# Edits to a minibinder against a MarR family regulator

The target was a DNA-binding MarR family transcriptional regulator from Mesorhizobium.

Target sequence: MATSTEVLQTKTEDLLIGALLRVPAQAIQRRLIKELNAAGFDELRLPHMAVLQFPGPDGARPGTIAERAGMSKQAINQLLSSLEGYGYLVRSDIPGEGSARVVRSTERGHAAFWKMVDILHDIEEEWRAELGPERFAQLKALLFVVWDSPLAR

Starting binder sequence: FKVEPGKPVEYFRQFHAALDRLFELREEGKTNAEIEEGLKELAKENGYNEPVALLALSVYAFFFD

Here is the predicted structure of the unmutated complex.
Amino acid sequence: MATSTEVLQTKTEDLLIGALLRVPAQAIQRRLIKELNAAGFDELRLPHMAVLQFPGPDGARPGTIAERAGMSKQAINQLLSSLEGYGYLVRSDIPGEGSARVVRSTERGHAAFWKMVDILHDIEEEWRAELGPERFAQLKALLFVVWDSPLAR
Amino acid sequence: FKVEPGKPVEYFRQFHAALDRLFELREEGKTNAEIEEGLKELAKENGYNEPVALLALSVYAFFFD
Repeated sequence: MATSTEVLQTKTEDLLIGALLRVPAQAIQRRLIKELNAAGFDELRLPHMAVLQFPGPDGARPGTIAERAGMSKQAINQLLSSLEGYGYLVRSDIPGEGSARVVRSTERGHAAFWKMVDILHDIEEEWRAELGPERFAQLKALLFVVWDSPLAR
Repeated sequence: FKVEPGKPVEYFRQFHAALDRLFELREEGKTNAEIEEGLKELAKENGYNEPVALLALSVYAFFFD
């Protein structure tokens, strides 16, 4: 029978890094949506939050949003229509452009966006408390190196 | 970072200015480290809240990278 130290090292070495990354990342995403829904934004799902970041105070064209999201215009327009129907976005005319329109965030859209930021920061603080500040900072530094490298491309 | 009362619209503008800058830098082929530095420079030059400007990189990467 292996010692406790040998068993822990064997378990760690046997687990593929992809599993170690995927499970916590998905848990963060699920918690984000659960907490947004509990806060009164119960229509929102992950694709809605992904798109909601793009329409600014002066609006954004759906085509620009599609490019930035890496999605087809058809897929973007479906998400934008849902968000408009829920009251997170409005369409407005571009001055001097005739039929061209942009989407802009409403007050409810602003509230949902900043609530997401708060939830993500709460999750950060929980991880920091669980791992300790130094180990959490080390984890983030290592992940950043990989993220900003050919390994993530 | 926490949005102060009376500032949610102002910070929303800063976030989107930073998001636009992020995409300009991506079009130039910059790395994420270079984008982070560029967003800090944008914030310094314009008097923006630096944590708000840096959120543009974090929020985009949370969903798409």

All structures and outcomes below were computational predictions, not laboratory measurements.

(1) Y60V, in helix 3 of the starting binder, was predicted to destabilize the complex. Tyr60 had rested against target Phe54 and hydrogen-bonded to the backbone of target Arg68, whereas valine only grazed target Gln53. The short, branched side chain probably could not reach the surface that the ring had covered. Tyrosine was retained.

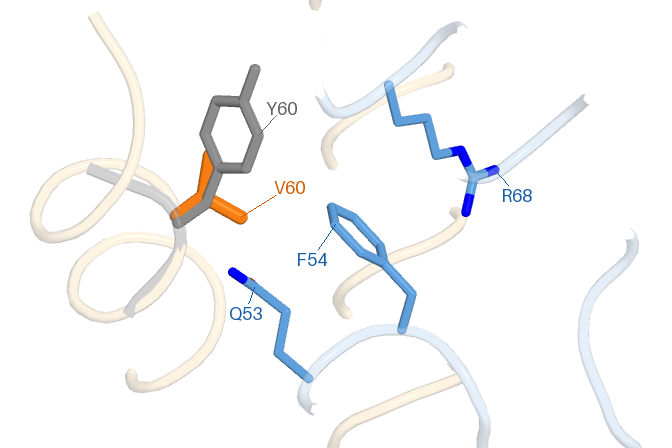
Y60V with target Gln53, Phe54 and Arg68, showing the old side chain in gray, the new one in orange and target residues in blue. The close-ups each come from a single predicted structure, whose polar contacts are dashed; the text counts only contacts that most of the models share.

(2) F64H, in the binder's C-terminal loop, left predicted binding about the same. Histidine kept the contacts with target Ala50, Phe54 and Ala69 and added a hydrogen bond to the Ala50 backbone. The cost of removing water from a more polar ring may have offset that bond. The edit was not adopted.

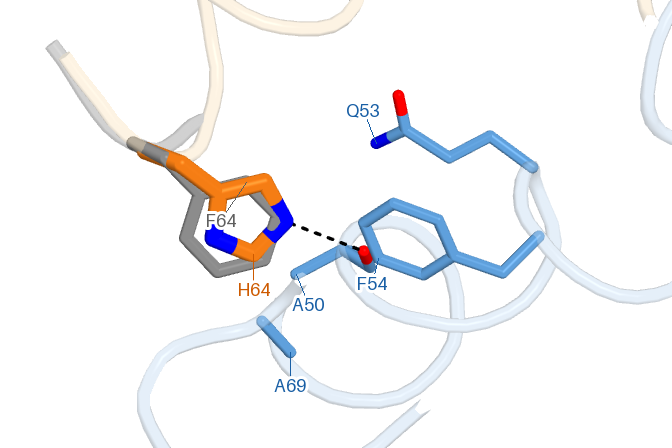
F64H beside target Ala50, Gln53, Phe54 and Ala69.

(3) At the binder's N terminus, F1R was computed to be neutral. Phe1 had touched target Trp114, Val117 and His121, with a backbone hydrogen bond to the last, but arginine found no stable partner. Binder Val3 and Pro8 also lost their interactions with Trp114, and binder Phe23 parted from target Phe54. These contacts apparently contributed little, and the starting sequence remained the best design so far.

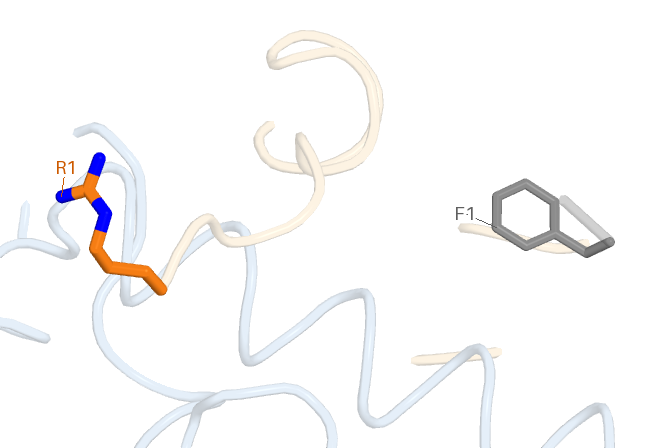
F1R with the old binder superimposed on the new pose and no target residue near enough to draw.

(4) Predicted affinity held steady with R13Q in helix 1. Glutamine stayed against target Pro57 but gave up the salt bridge to target Asp58. Water competes strongly for charged groups, which might explain why this ion pair was dispensable. Arg13 was kept.

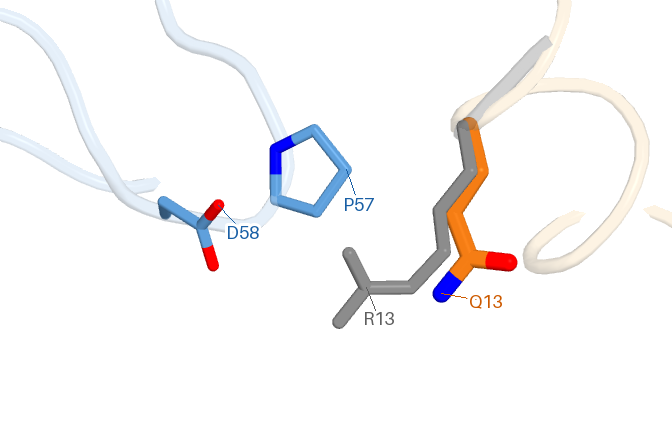
R13Q next to target Pro57 and Asp58.

(5) Predicted binding was weaker for the helix 1 mutant F23Y, which was discarded. Phe23 had contacted target Phe54 and Arg68; tyrosine kept only Arg68, and binder Ala33 separated from target Phe144. The Phe54 contact had also vanished in F1R without penalty, so its loss was an insufficient explanation. The added hydroxyl may have been poorly accommodated.

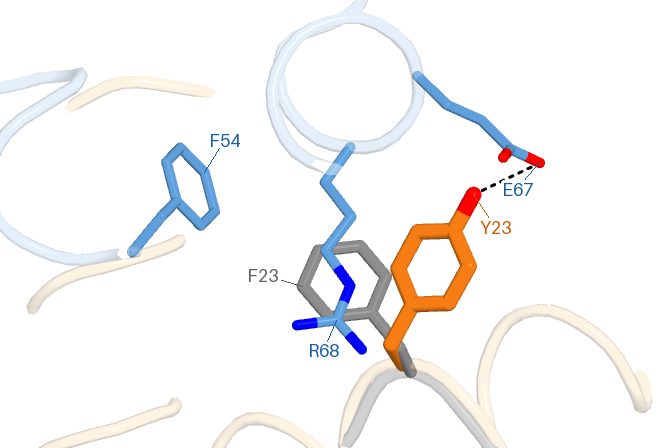
F23Y with target Phe54, Glu67 and Arg68.

(6) The charge reversal D20K, in helix 1, made no appreciable difference to predicted affinity. The salt bridge to target Arg68 gave way to a glancing contact, and binder His16 lost touch with target Pro57. The flexible lysine could presumably keep its charge away from the arginine. The edit was not carried forward.

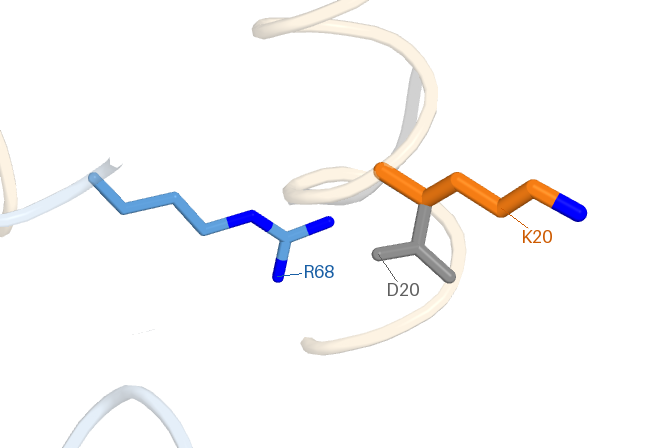
D20K alongside target Arg68.

(7) Y60F was predicted neither to stabilize nor to destabilize the complex. Phenylalanine preserved the helix 3 contact with target Phe54 but lacked the hydroxyl that had bonded to the backbone of target Arg68. Taken with Y60V, this suggested that the ring mattered more than the hydrogen bond. Tyr60 stayed.

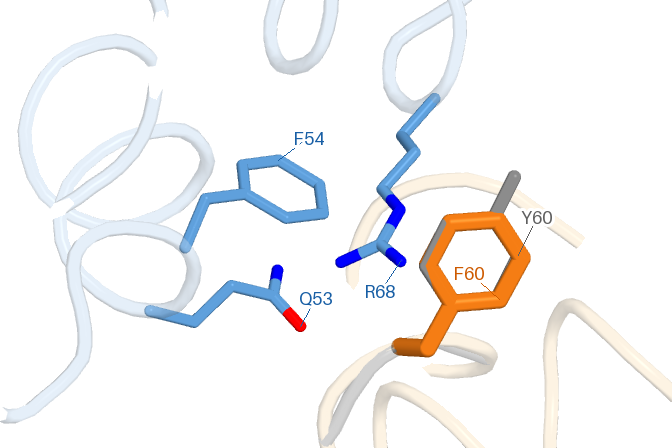
Y60F near target Gln53, Phe54 and Arg68.

(8) Predicted affinity fell with H16Y in helix 1. His16 had hydrogen-bonded to the backbone of target Gln53 and lain along the target loop of Pro55, Gly56 and Pro57. Tyrosine kept these interactions, added a bond to the Pro55 backbone and pressed against target Gln53 and Phe54. Meanwhile, binder Phe1 and Pro8 lost their hold on target Trp114. Despite its extra contacts, the larger ring may have crowded the loop, and the edit was rejected.

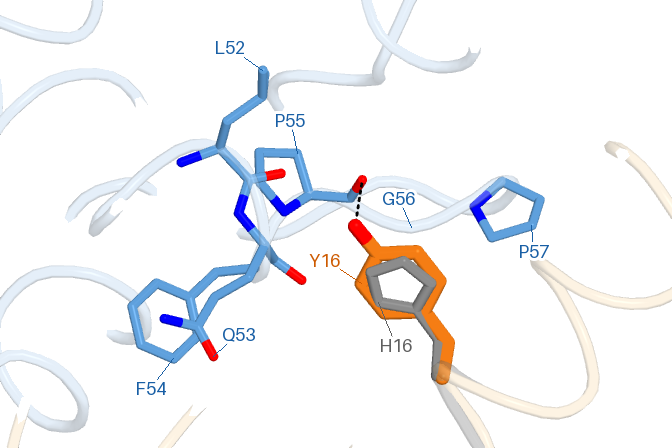
H16Y with the target segment from Leu52 to Pro57.

(9) The helix 1 edit Y11L had little effect on predicted binding and was set aside. Leucine, like tyrosine, lay against target Trp114. Binder Val52 gained a contact with that tryptophan, while binder Phe1 and Pro8 lost theirs. An aliphatic side chain seemed to serve about as well as an aromatic one against the broad indole ring.

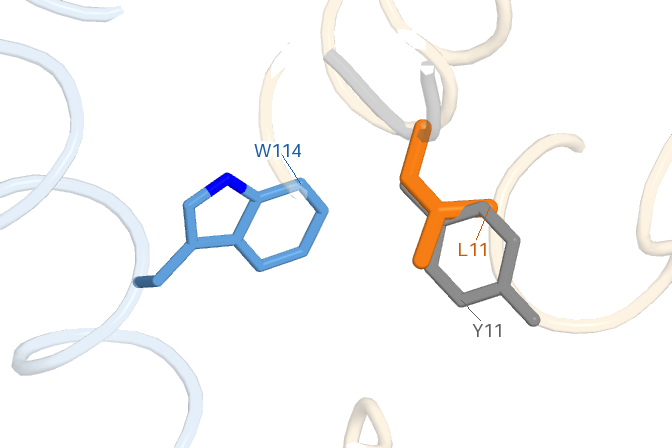
Y11L beside target Trp114.

(10) F12I, also in helix 1, was computed to be roughly neutral. Phe12 had spanned target Gly56, Pro57, Ser105, His110 and Phe113, whereas isoleucine met Pro57, His110 and Trp114. Binder Phe1 and Pro8 again disengaged from Trp114, and binder His16 from Pro57. The site appeared to accept a smaller hydrophobic residue in a different arrangement, but Phe12 was retained.

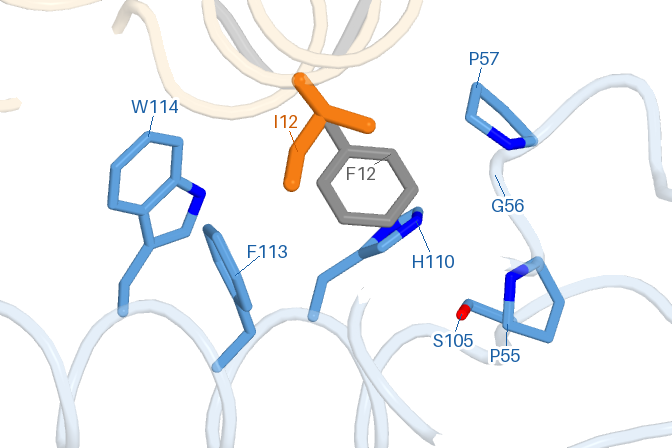
F12I among target residues including Gly56, Pro57, Ser105, His110, Phe113 and Trp114.

(11) F23T was computed to be unfavorable and was dropped. Where phenylalanine had leaned on target Phe54 and Arg68, threonine merely brushed Arg68. Both a smaller and a larger hydroxyl-bearing residue had now fared worse, suggesting that this helix 1 position preferred the size and nonpolar character of phenylalanine.

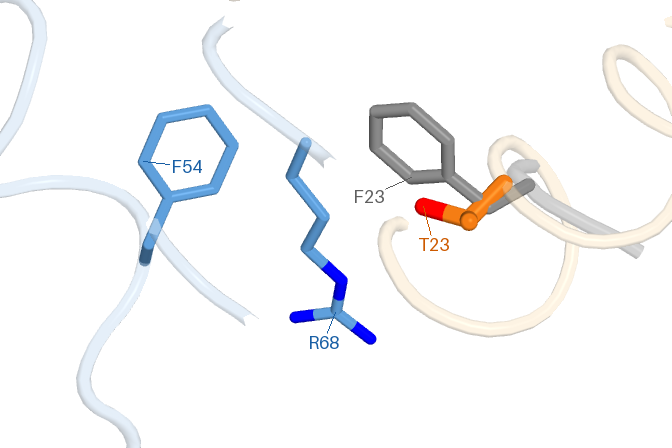
F23T with target Phe54 and Arg68.

(12) H16Q was predicted to stabilize the complex, and this mutant became the best design so far. Glutamine preserved the hydrogen bond to the backbone of target Gln53 but touched only Gly56 in the adjoining loop. Binder Val9, Arg13 and Val52 gained packing against target Pro57, Asp58 and Trp114, respectively, while binder Phe12 left target Ser105 and binder Phe23 left target Phe54. A slim, flexible amide may have let helix 1 settle more comfortably against the loop, consistent with the opposite result for bulky tyrosine.

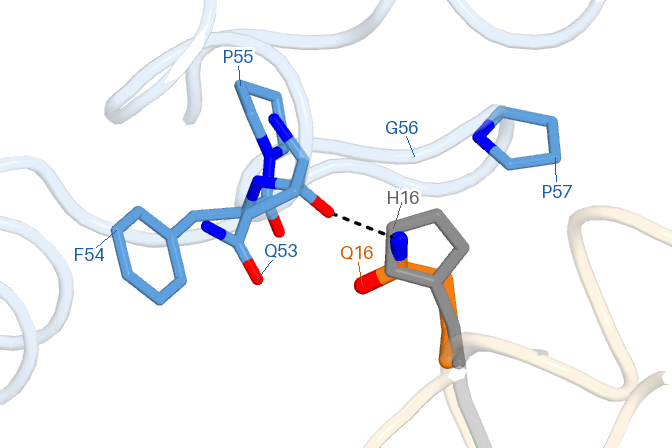
H16Q with target Gln53, Phe54, Pro55, Gly56 and Pro57.

(13) Adding N32M in helix 2 to the H16Q design left predicted affinity essentially unchanged. Methionine retained the contacts with target Trp147 and Asp148 and also reached target Phe144. The hydrogen bond to Asp148 survived as well; it came from the binder backbone, which may explain why the side chain mattered little. Asn32 was kept.

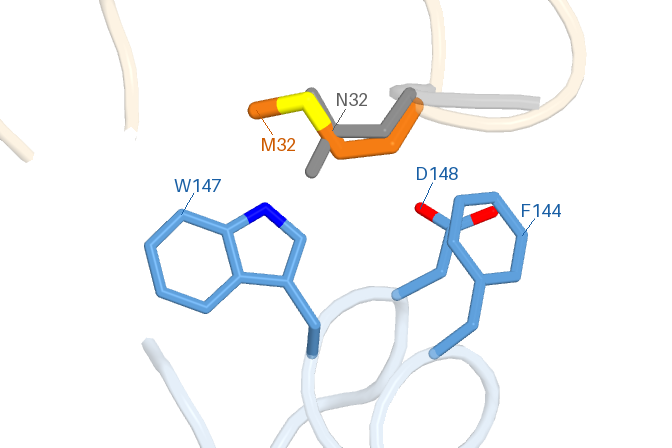
N32M near target Phe144, Trp147 and Asp148.

(14) With P8R, early in helix 1, predicted affinity rose above that of the H16Q design. Proline had offered only a backbone hydrogen bond to target Trp114. Arginine kept it and also lay against target Ala111 and Trp114. Binder Lys2 gained a contact with target Asp118, while binder Phe1 lost its contact with Trp114. No new salt bridge appeared, so the benefit plausibly came from the long side chain covering more of the target helix. P8R/H16Q became the best design so far.

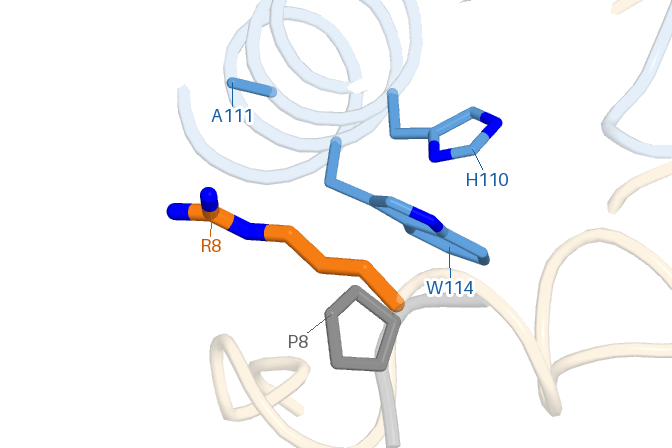
P8R beside target His110, Ala111 and Trp114.

(15) In the P8R/H16Q background, F12M gave comparable predicted binding and was not adopted. Methionine touched the same target residues as phenylalanine did in this design: Gln53, Gly56, Pro57, His110, Phe113 and Trp114. Nearby, binder Arg13 lost its packing against target Asp58. As with F12I, hydrophobic bulk seemed sufficient without a ring.

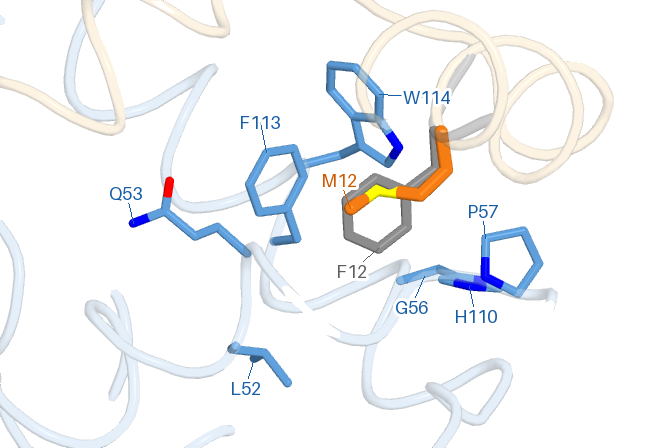
F12M among target Leu52, Gln53, Gly56, Pro57, His110, Phe113 and Trp114.

(16) L55H, in helix 3, was computed to be neutral relative to P8R/H16Q. Leucine had contacted target Trp114 and Val117, and histidine kept only Val117. Binder Phe1 picked up contacts with both, plus a backbone hydrogen bond to target Asp118. Elsewhere, binder Asn32 and Val59 lost packing against target Asp148 and Met116, respectively. The gains and losses may have cancelled out, and Leu55 remained.

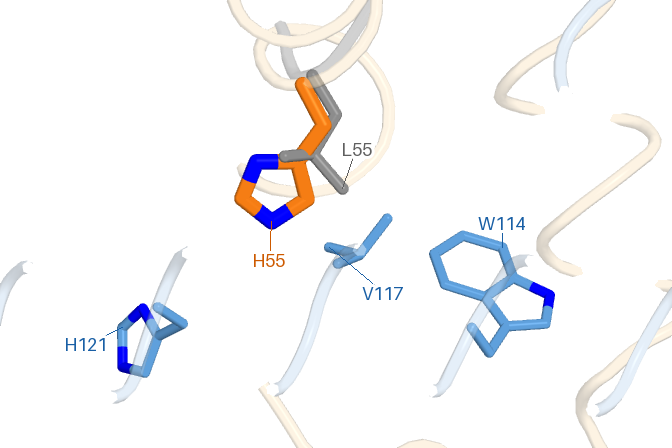
L55H with target Trp114, Val117 and His121.

The best design overall was P8R/H16Q, whose predicted binding was far stronger than that of the starting binder and whose interface was modelled with confidence.

Final binder sequence: FKVEPGKRVEYFRQFQAALDRLFELREEGKTNAEIEEGLKELAKENGYNEPVALLALSVYAFFFD

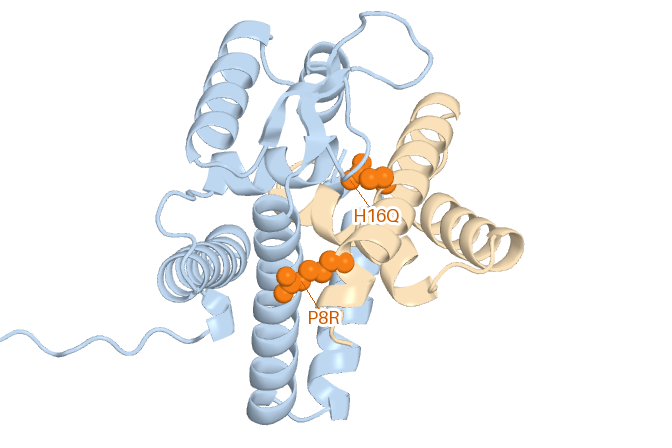
The final complex, with the target in pale blue, the binder in pale orange and the side chains changed by P8R/H16Q as orange spheres.

The predictions favored a largely hydrophobic interface. Binder Phe62 met target Ile28, Gln29, Leu32 and Leu120, binder Phe63 met target Leu46, Met49, Ala50 and Met116, and binder Leu57 and Ala61 lay against target Trp147. These positions were never edited, so their importance was inferred from contacts alone. Among the binder positions tested, the predictions favored a long arginine at 8 against target Ala111 and Trp114, and a slender glutamine at 16 bonded to the backbone of target Gln53. They also favored phenylalanine at 23 beside target Arg68 and an aromatic ring at 60 against target Phe54.

The choices to avoid, by the same predictions, were tyrosine at binder position 16, tyrosine or threonine at 23, and valine at 60. Positions 11 and 12 accepted other hydrophobic residues, positions 1, 32, 55 and 64 tolerated the single replacement tried at each, and the salt bridges from 13 and 20 were individually dispensable. Additional contacts did not reliably raise predicted affinity, which appeared to depend more on how well each side chain fitted its site.